# Tuning a nanobody against a bacterial transcriptional activator domain protein

The target was a Pseudonocardiaceae protein containing a bacterial transcriptional activator domain, and the sequence used may cover just one domain. The site was a mostly helical surface mixing charged and hydrophobic side chains.

Target sequence: MLFRVLGPLEVVHLDGRKADVPAGAPEHVLLALSLRPNAWVSADSLAEAVWPDRTSTCPAEELWPYVHDLCRRTPLFGETSARIEGMGGRYRLNIGEGELDSVVFEQLVHEGRALLPTDPESAARCFRAAADLWRGAPFALLNTYHSRAEADRLTRLRWAALDHLVDALMAMDQTAGSVTLLQALTAEDPKRQRTWVRLVDVLTHAGRPLEAAAASRKAAREVGAPMPWDAR

Starting nanobody: QVQLQESGGGLVQAGGSLRLSCAASGYTSSIYFMGWYRQAPGKEREFVAAIFKSGSTNYADSVKGRFTISRDNAKNTVYLQMNSLKPEDTAVYYCAAFYDDDSDELYWGQGTQVTVSS

Computed backbone of the complex, before any changes:
Amino acid sequence: MLFRVLGPLEVVHLDGRKADVPAGAPEHVLLALSLRPNAWVSADSLAEAVWPDRTSTCPAEELWPYVHDLCRRTPLFGETSARIEGMGGRYRLNIGEGELDSVVFEQLVHEGRALLPTDPESAARCFRAAADLWRGAPFALLNTYHSRAEADRLTRLRWAALDHLVDALMAMDQTAGSVTLLQALTAEDPKRQRTWVRLVDVLTHAGRPLEAAAASRKAAREVGAPMPWDAR
Amino acid sequence: QVQLQESGGGLVQAGGSLRLSCAASGYTSSIYFMGWYRQAPGKEREFVAAIFKSGSTNYADSVKGRFTISRDNAKNTVYLQMNSLKPEDTAVYYCAAFYDDDSDELYWGQGTQVTVSS
Repeated sequence: MLFRVLGPLEVVHLDGRKADVPAGAPEHVLLALSLRPNAWVSADSLAEAVWPDRTSTCPAEELWPYVHDLCRRTPLFGETSARIEGMGGRYRLNIGEGELDSVVFEQLVHEGRALLPTDPESAARCFRAAADLWRGAPFALLNTYHSRAEADRLTRLRWAALDHLVDALMAMDQTAGSVTLLQALTAEDPKRQRTWVRLVDVLTHAGRPLEAAAASRKAAREVGAPMPWDAR
Repeated sequence: QVQLQESGGGLVQAGGSLRLSCAASGYTSSIYFMGWYRQAPGKEREFVAAIFKSGSTNYADSVKGRFTISRDNAKNTVYLQMNSLKPEDTAVYYCAAFYDDDSDELYWGQGTQVTVSS
């Protein structure tokens, strides 16, 4: 089974079928448990993720119907293993090797980084595979400090992986592909100065100085700050 | 934190040459580009030259054809060969590094004085 949290929550069976995850509180429960896979999460912490605007009353009693509904109506029970365990007012989501896309993503980024100095082709495949796991903002339905911090951490690592992909492509002398990727990345986040710095570098390297100059001017407008070579 | 050490500044007559060096030490991994800036008395600091990770170079118009930037990757050192020097090139020359990290900031050396006499 694959739990997908790098975007809208999806649970995919080994046969490729999507599990029916109930919308609302059950979906929030599963997301909140996925923030700390294989770790015990208190009912208070889980309730904070599901109902951030409420004061604590009886969190365990309020959560029980949604945990039960999630376990009973989803394929998690149909696989005969206890995916969600409850004990002593705590809950745990059990995740095996390769079953959570955020973990797989981090593993691919670390593998790609290790390969980059000596095997840029294999590194590029790792970074591409890591980037391809992303379908949107992780944990978007949650609004706790922990969920926002984890989403920010993963998002920064995604941008680092995309920068590494450009490095791998340039090590393989794939300049045109690098320009195409960087242009898409500047469109995605026009405020990220480092993306523009890389685009100007690659355009200059490619013998495209008029485009590099145009990109530099556009970057200054979009970022709202001078480029490093125009800094006072 | 990186440490940038400039050297090679001094006094030279117009038409002469100098070679500046900047060695990077400390946290030197993932330097994306290194370059030179200068500040003349009573003027704002201005860009001179940079060498990028790809090996591409960029020069201010005022120095094109006279100055050459180069890099020794094994030593994390950049060089600025300054030829046909003019009195207008008189300034404190600063080495700067731009890192491939989340800072989006330039890291500056302490500067070296270049003085070109008439």

All structures and outcomes here were predicted by a model, and none was checked by experiment. Numbering is sequential along each chain, with no antibody scheme, and every residue numbered above 118 belongs to the target.

At the start, the binder's CDR2 lay against Asp201 and His205, several aromatic rings covered Val197, Pro228 and Trp229, and the acidic CDR3 faced Arg194 and Arg198. Each trial was compared with its parent, the best design up to that point.

## Trial 1: Ser56 to Asp

Ser56 in CDR2 hydrogen-bonded to target Asp201 and rested against Thr204 and His205. With Asp there, the nanobody was far less likely to bind, by the model, and the change was dropped. No reliable pose emerged, but a carboxylate beside Asp201 would probably be repelled.

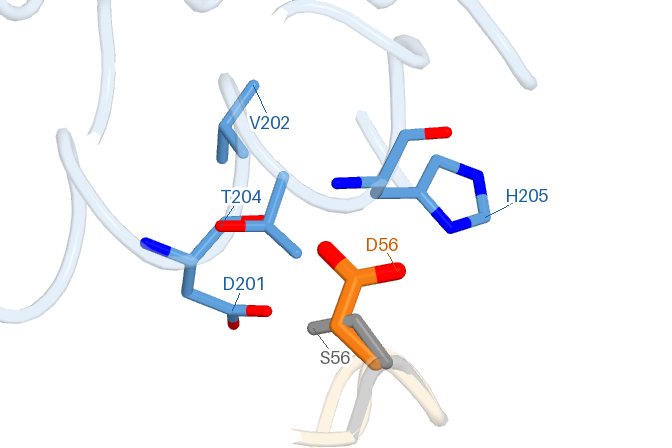
Ser56 to Asp is overlaid on the parent's pose near Asp201, Thr204 and His205, with the old side chain gray, the new one orange and target residues blue. The close-ups each come from a single predicted structure, whose polar contacts are dashed; some don't hold up in repeat predictions, and the text doesn't count them.

## Trial 2: Leu106 to Val

Leu106 in CDR3 leaned on target Pro228. Shortening it to Val was predicted to impair binding, so Leu stayed. Val made no consistent target contact, probably for lack of reach, and the bond from Ser56 to Asp201 also disappeared.

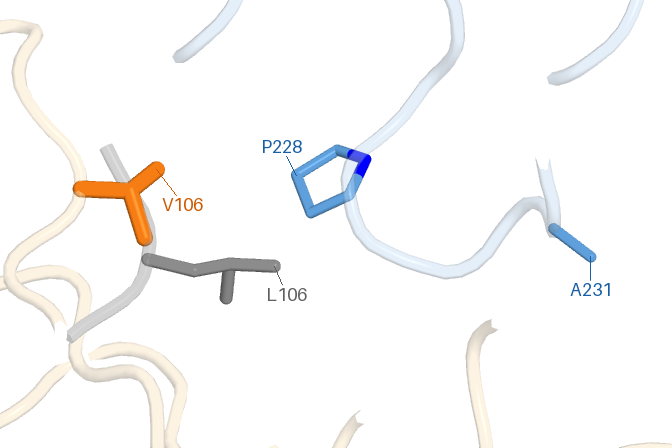
Leu106 to Val is shown with target Pro228 and Ala231.

## Trial 3: Phe52 to Ile and Asp101 to Arg

Phe52 in CDR2 lay against target Asp201 and Trp229, while Asp101 in CDR3 made a backbone hydrogen bond to Arg194. The calculation strongly disfavored the pair, which was discarded. The variant could not be placed with confidence. Lost aromatic packing or a positive charge near Arg194 could each have been responsible.

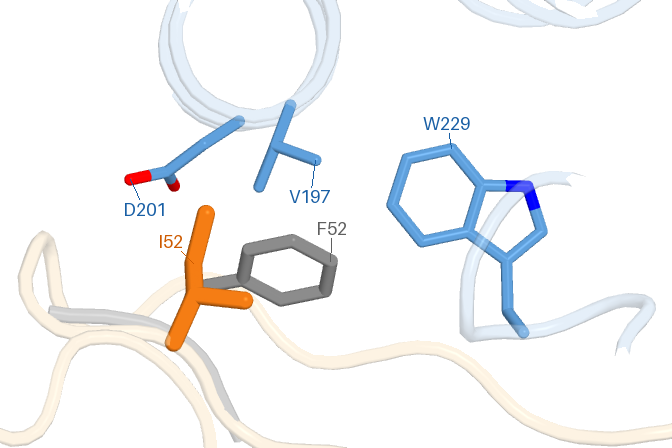
Phe52 to Ile is overlaid on the parent's pose beside target Val197, Asp201 and Trp229.

## Trial 4: Tyr32 to His and Asp100 to His

Tyr32 in CDR1 touched target Val197, Arg198 and Asp201, hydrogen-bonding to the last. Asp100 in CDR3 formed a salt bridge with Arg198 but sat near the like-charged Asp167. This variant was predicted to bind much more weakly, and the parent stood. Its pose was uncertain. Losing the salt bridge may have mattered, though neither change was isolated.

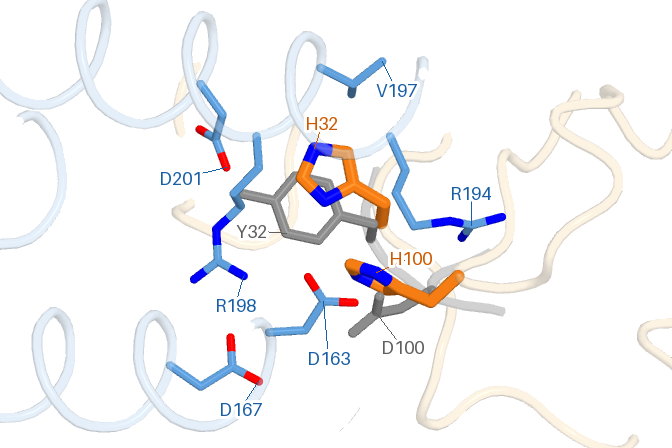
Tyr32 to His and Asp100 to His appear among target Asp167, Val197, Arg198 and Asp201.

## Trial 5: Lys53 to Leu and Ser54 to Thr

In CDR2, Lys53 paired with target Asp167 while lying close to the positive Arg198. Ser54 hydrogen-bonded to Asp201 and touched His205. Together the changes were predicted to improve binding, and both were carried forward.

Both new residues made backbone hydrogen bonds to Asp201. Thr54 also kept the hydroxyl bond and packed against Asp201 and His205, while Tyr32 traded Val197 and Asp201 for Arg194. Threonine's extra methyl may have made a snugger fit, but this trial alone could not assign the credit.

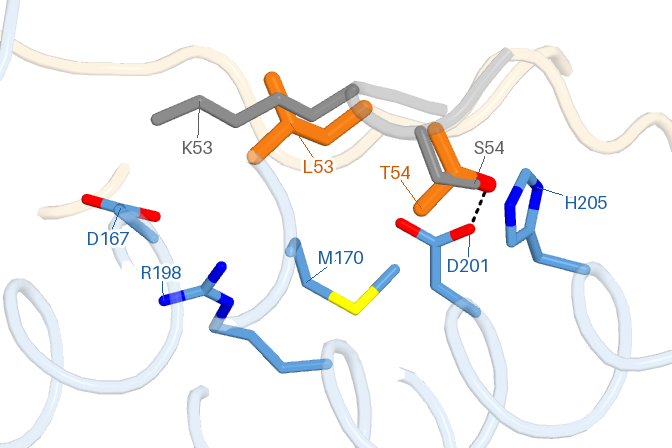
Lys53 to Leu and Ser54 to Thr are drawn with target Asp167, Arg198, Asp201 and His205.

## Trial 6: Phe33 to Ser

In the new parent, Phe33 of CDR1 covered target Pro228 and Trp229. Ser was heavily disfavored by the calculation and was not kept. The model found no dependable pose, plausibly because a small polar group cannot replace a ring on this hydrophobic patch.

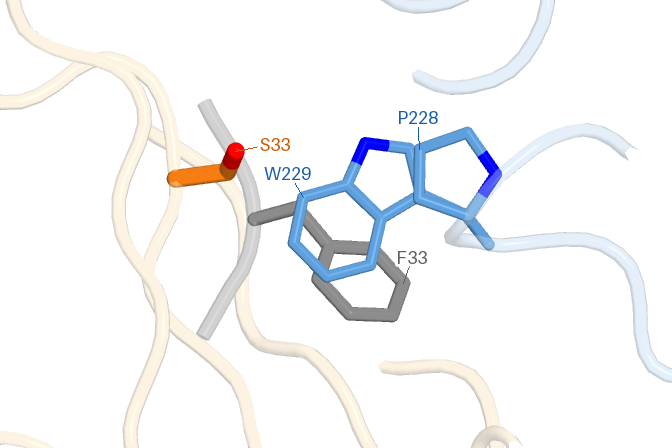
Phe33 to Ser is shown beside target Pro228 and Trp229.

## Trial 7: Phe33 to Ser and Asn58 to Gln

The same change over Pro228 and Trp229 came with one at Asn58, a CDR2 residue that only grazed target Trp229. Binding was far less likely, by the model, and the parent remained.

Ser33 touched and hydrogen-bonded to Trp229, and Gln58 brushed Val200 and Trp229. Given the previous trial, the missing ring was the likely problem, and a new hydrogen bond apparently could not compensate.

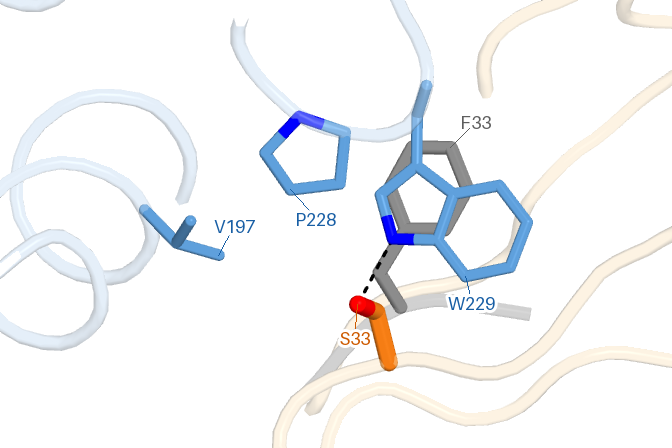
Phe33 to Ser appears with target Val197, Pro228 and Trp229.

## Trial 8: Thr54 to Gln and Asp100 to Val

Thr54 hydrogen-bonded to target Asp201 and nestled against it and His205. Asp100 now sat near the like-charged Asp163. The changes were predicted to impair binding severely and were dropped. No trustworthy pose was available. Gln may have been too long for the close fit at Asp201, although Val100 could also have contributed.

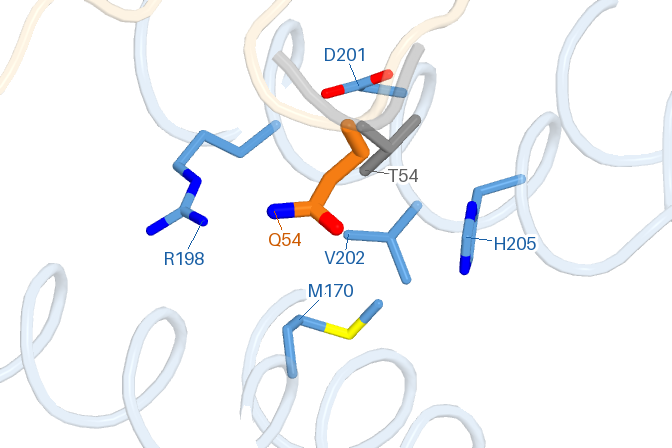
Thr54 to Gln is drawn near target Arg198, Asp201 and His205.

## Trial 9: Phe52 to Arg

Phe52 still spanned target Asp201 and Trp229. The Arg variant was predicted to bind far more weakly, so Phe stayed. Arg formed a salt bridge with Asp201 but left Trp229, and the binder's Phe98 lost Gln193 and Arg194. The ring's packing was apparently worth more than the added charge pair.

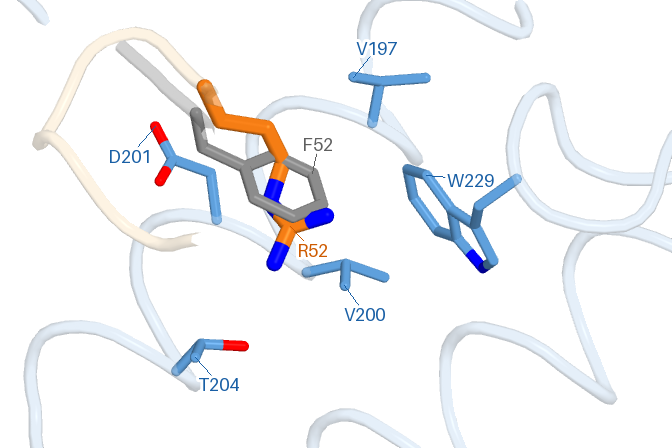
Phe52 to Arg is shown among target Val197, Asp201, Thr204 and Trp229.

## Trial 10: Tyr32 to Arg and Asp101 to Thr

Tyr32 lay along target Arg194 and Arg198, and Asp101 had its backbone bond to Arg194. The calculation disfavored this combination by a wide margin, leaving the parent in place. The binding geometry was unresolved. Both changes made the binder more positive beside target arginines, which suggests an electrostatic penalty.

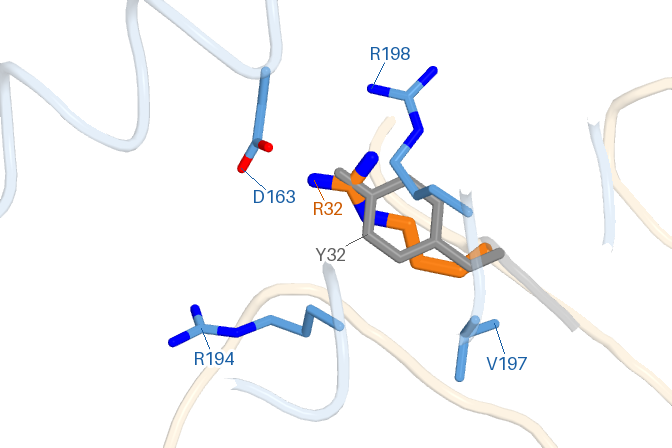
Tyr32 to Arg is overlaid on the parent's pose near target Arg194, Val197 and Arg198.

## Trial 11: Phe33 to Ile

Here the ring on target Pro228 and Trp229 gave way to a branched aliphatic side chain. Ile was predicted to impair binding greatly and was rejected. It gave no convincing pose. Taken with the Ser result, this suggested that the patch called for a broad, flat ring and that hydrophobicity alone was insufficient.

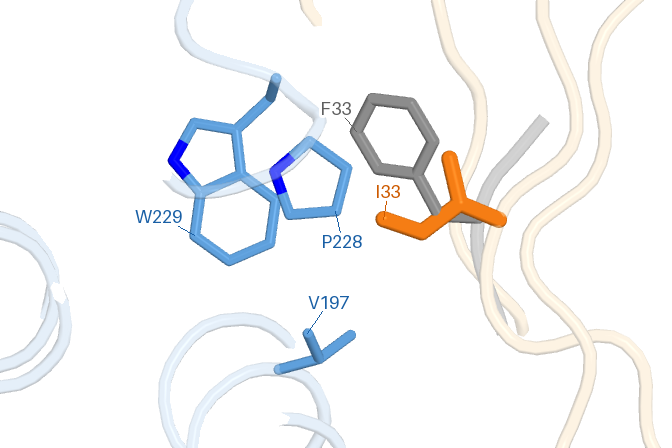
Phe33 to Ile appears beside target Val197, Pro228 and Trp229.

## Trial 12: Tyr32 to Asp and Asp102 to Glu

Tyr32 rested on target Arg194 and Arg198, while Asp102 in CDR3 formed a salt bridge with Arg194. Predicted binding was about unchanged, and the parent was retained.

Asp32 now paired with Arg194, and the longer Glu102 reached a salt bridge with Arg156. These charge pairs may have offset the lost tyrosine packing.

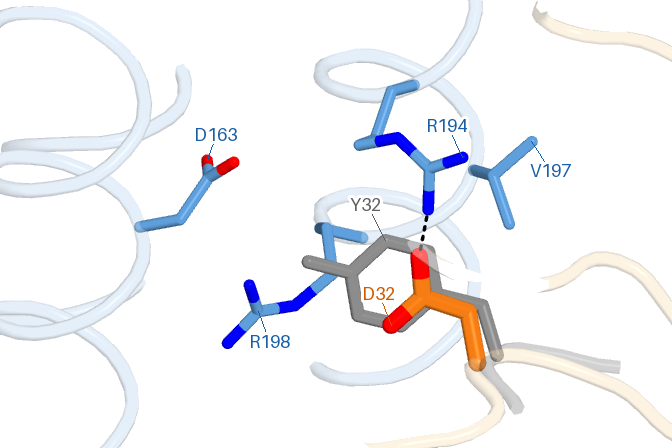
Tyr32 to Asp is drawn with target Asp163, Arg194 and Arg198.

## Trial 13: Asn58 to Gln

Asn58, in marginal contact with target Trp229, was now changed alone. The calculation favored Gln, and this variant became the parent.

Gln58 only skimmed Thr204 and Trp229, so its own contacts did not explain the gain. Elsewhere, Ser56 gained hydrogen bonds to Asp201 and Tyr32 regained Val197, while CDR3 lost some contact with Arg194. In trial 7, Ser33 had probably masked any benefit.

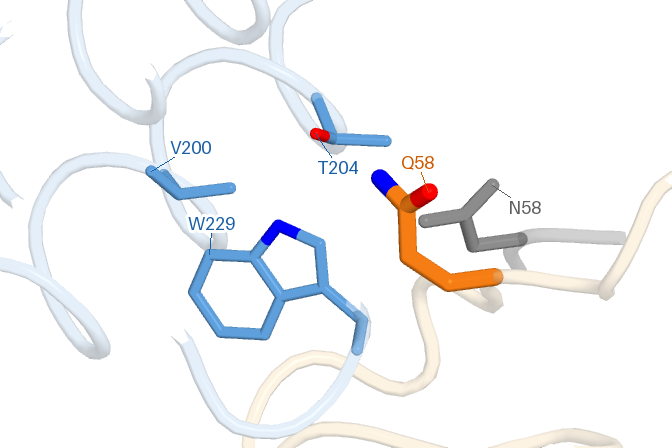
Asn58 to Gln is shown near target Val200, Thr204 and Trp229.

## Trial 14: Asp101 to Pro

Asp101 still held target Arg194 through a backbone hydrogen bond. With Pro, the nanobody was less likely to bind, by the model, so Asp stayed. Pro made only glancing contact with Arg192 and Arg194, and Asp100 exchanged a salt bridge to Arg194 for a backbone bond. Both the lost charge and a more constrained loop may have contributed.

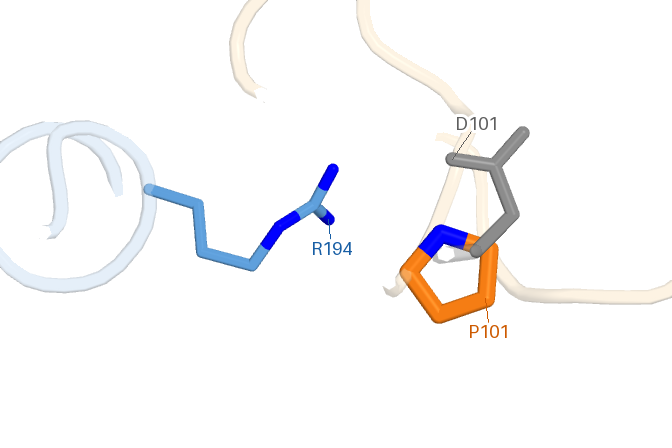
Asp101 to Pro appears next to target Arg194.

## Trial 15: Asp101 to Trp

The same Asp, backbone-bonded to target Arg194, was replaced with a bulky aromatic residue. This variant was predicted to bind more weakly and was set aside. Trp preserved the bond and Phe98 gained contact with Arg194, so the contacts offered no explanation. A negative charge near the arginines may have helped even without a direct salt bridge.

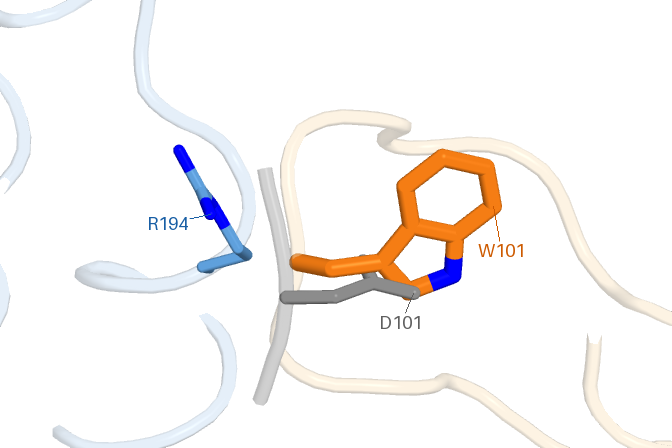
Asp101 to Trp is drawn beside target Arg194.

## Trial 16: Leu53 to Lys

Leu53 met the target through a backbone hydrogen bond to Asp201. Returning it to Lys was predicted to improve binding, and the change was kept.

Lys packed against Asp167 and restored that salt bridge, which apparently outweighed the nearby Arg198. Tyr32 recovered its bond to Asp201, and Thr54 added a backbone bond to His205. In hindsight, Thr54 probably drove the gain in trial 5, though that change was never made alone.

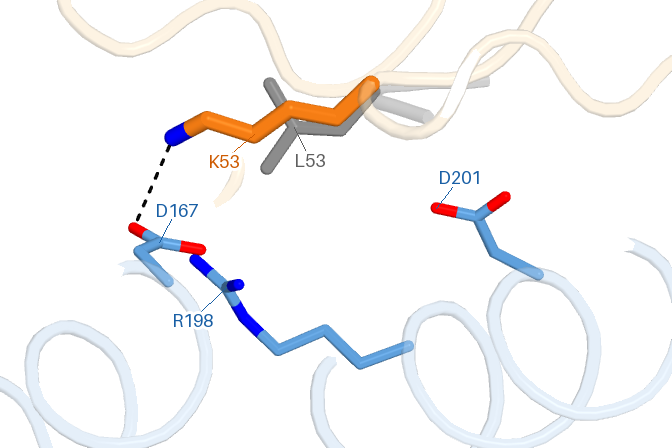
Leu53 to Lys is shown with target Asp167, Arg198 and Asp201.

## The best design

The trial 16 variant was the best overall, differing from the start only by Ser54 to Thr and Asn58 to Gln. It was far more likely to bind than the starting nanobody, by the model. In its confidently predicted interface, Gln58 hydrogen-bonded to target Thr204 and lay against Trp229.

Final nanobody: QVQLQESGGGLVQAGGSLRLSCAASGYTSSIYFMGWYRQAPGKEREFVAAIFKTGSTQYADSVKGRFTISRDNAKNTVYLQMNSLKPEDTAVYYCAAFYDDDSDELYWGQGTQVTVSS

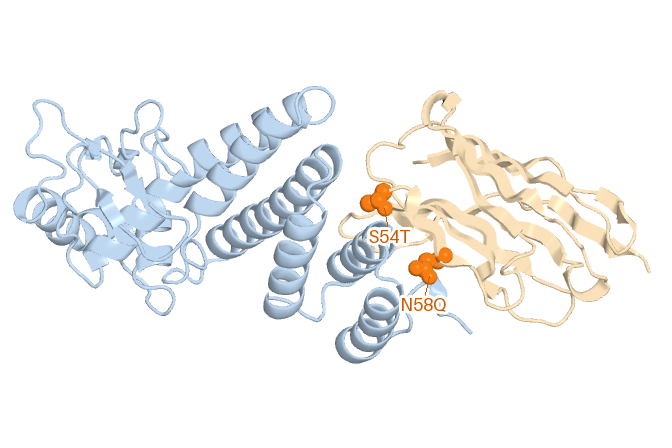
The whole final complex shows the target in pale blue and the binder in pale orange, with the changed side chains, Thr54 and Gln58, as orange spheres.

## What this target wants from a binder

The predictions favored aromatic rings over the target's Val197, Pro228 and Trp229, particularly the binder's Phe33 and Phe52, with Leu106 long enough to reach Pro228. Around target Asp201, Thr204 and His205, they favored neutral polar side chains: small hydroxyl-bearing Thr54 and Ser56, and the longer Gln58.

The preferred charges complemented the target locally. Lys53 faced Asp167, while the binder's aspartates at 100, 101, 102 and 104 faced the region of Arg156, Arg194 and Arg198. Position 32 was less settled, since Asp could replace Tyr when accompanied by Glu102.

The calculations argued against removing the rings at 33 or 52, placing an acid at 56, shortening Leu106 or replacing Asp101. At the aromatic positions, even a new hydrogen bond or salt bridge did not rescue predicted binding.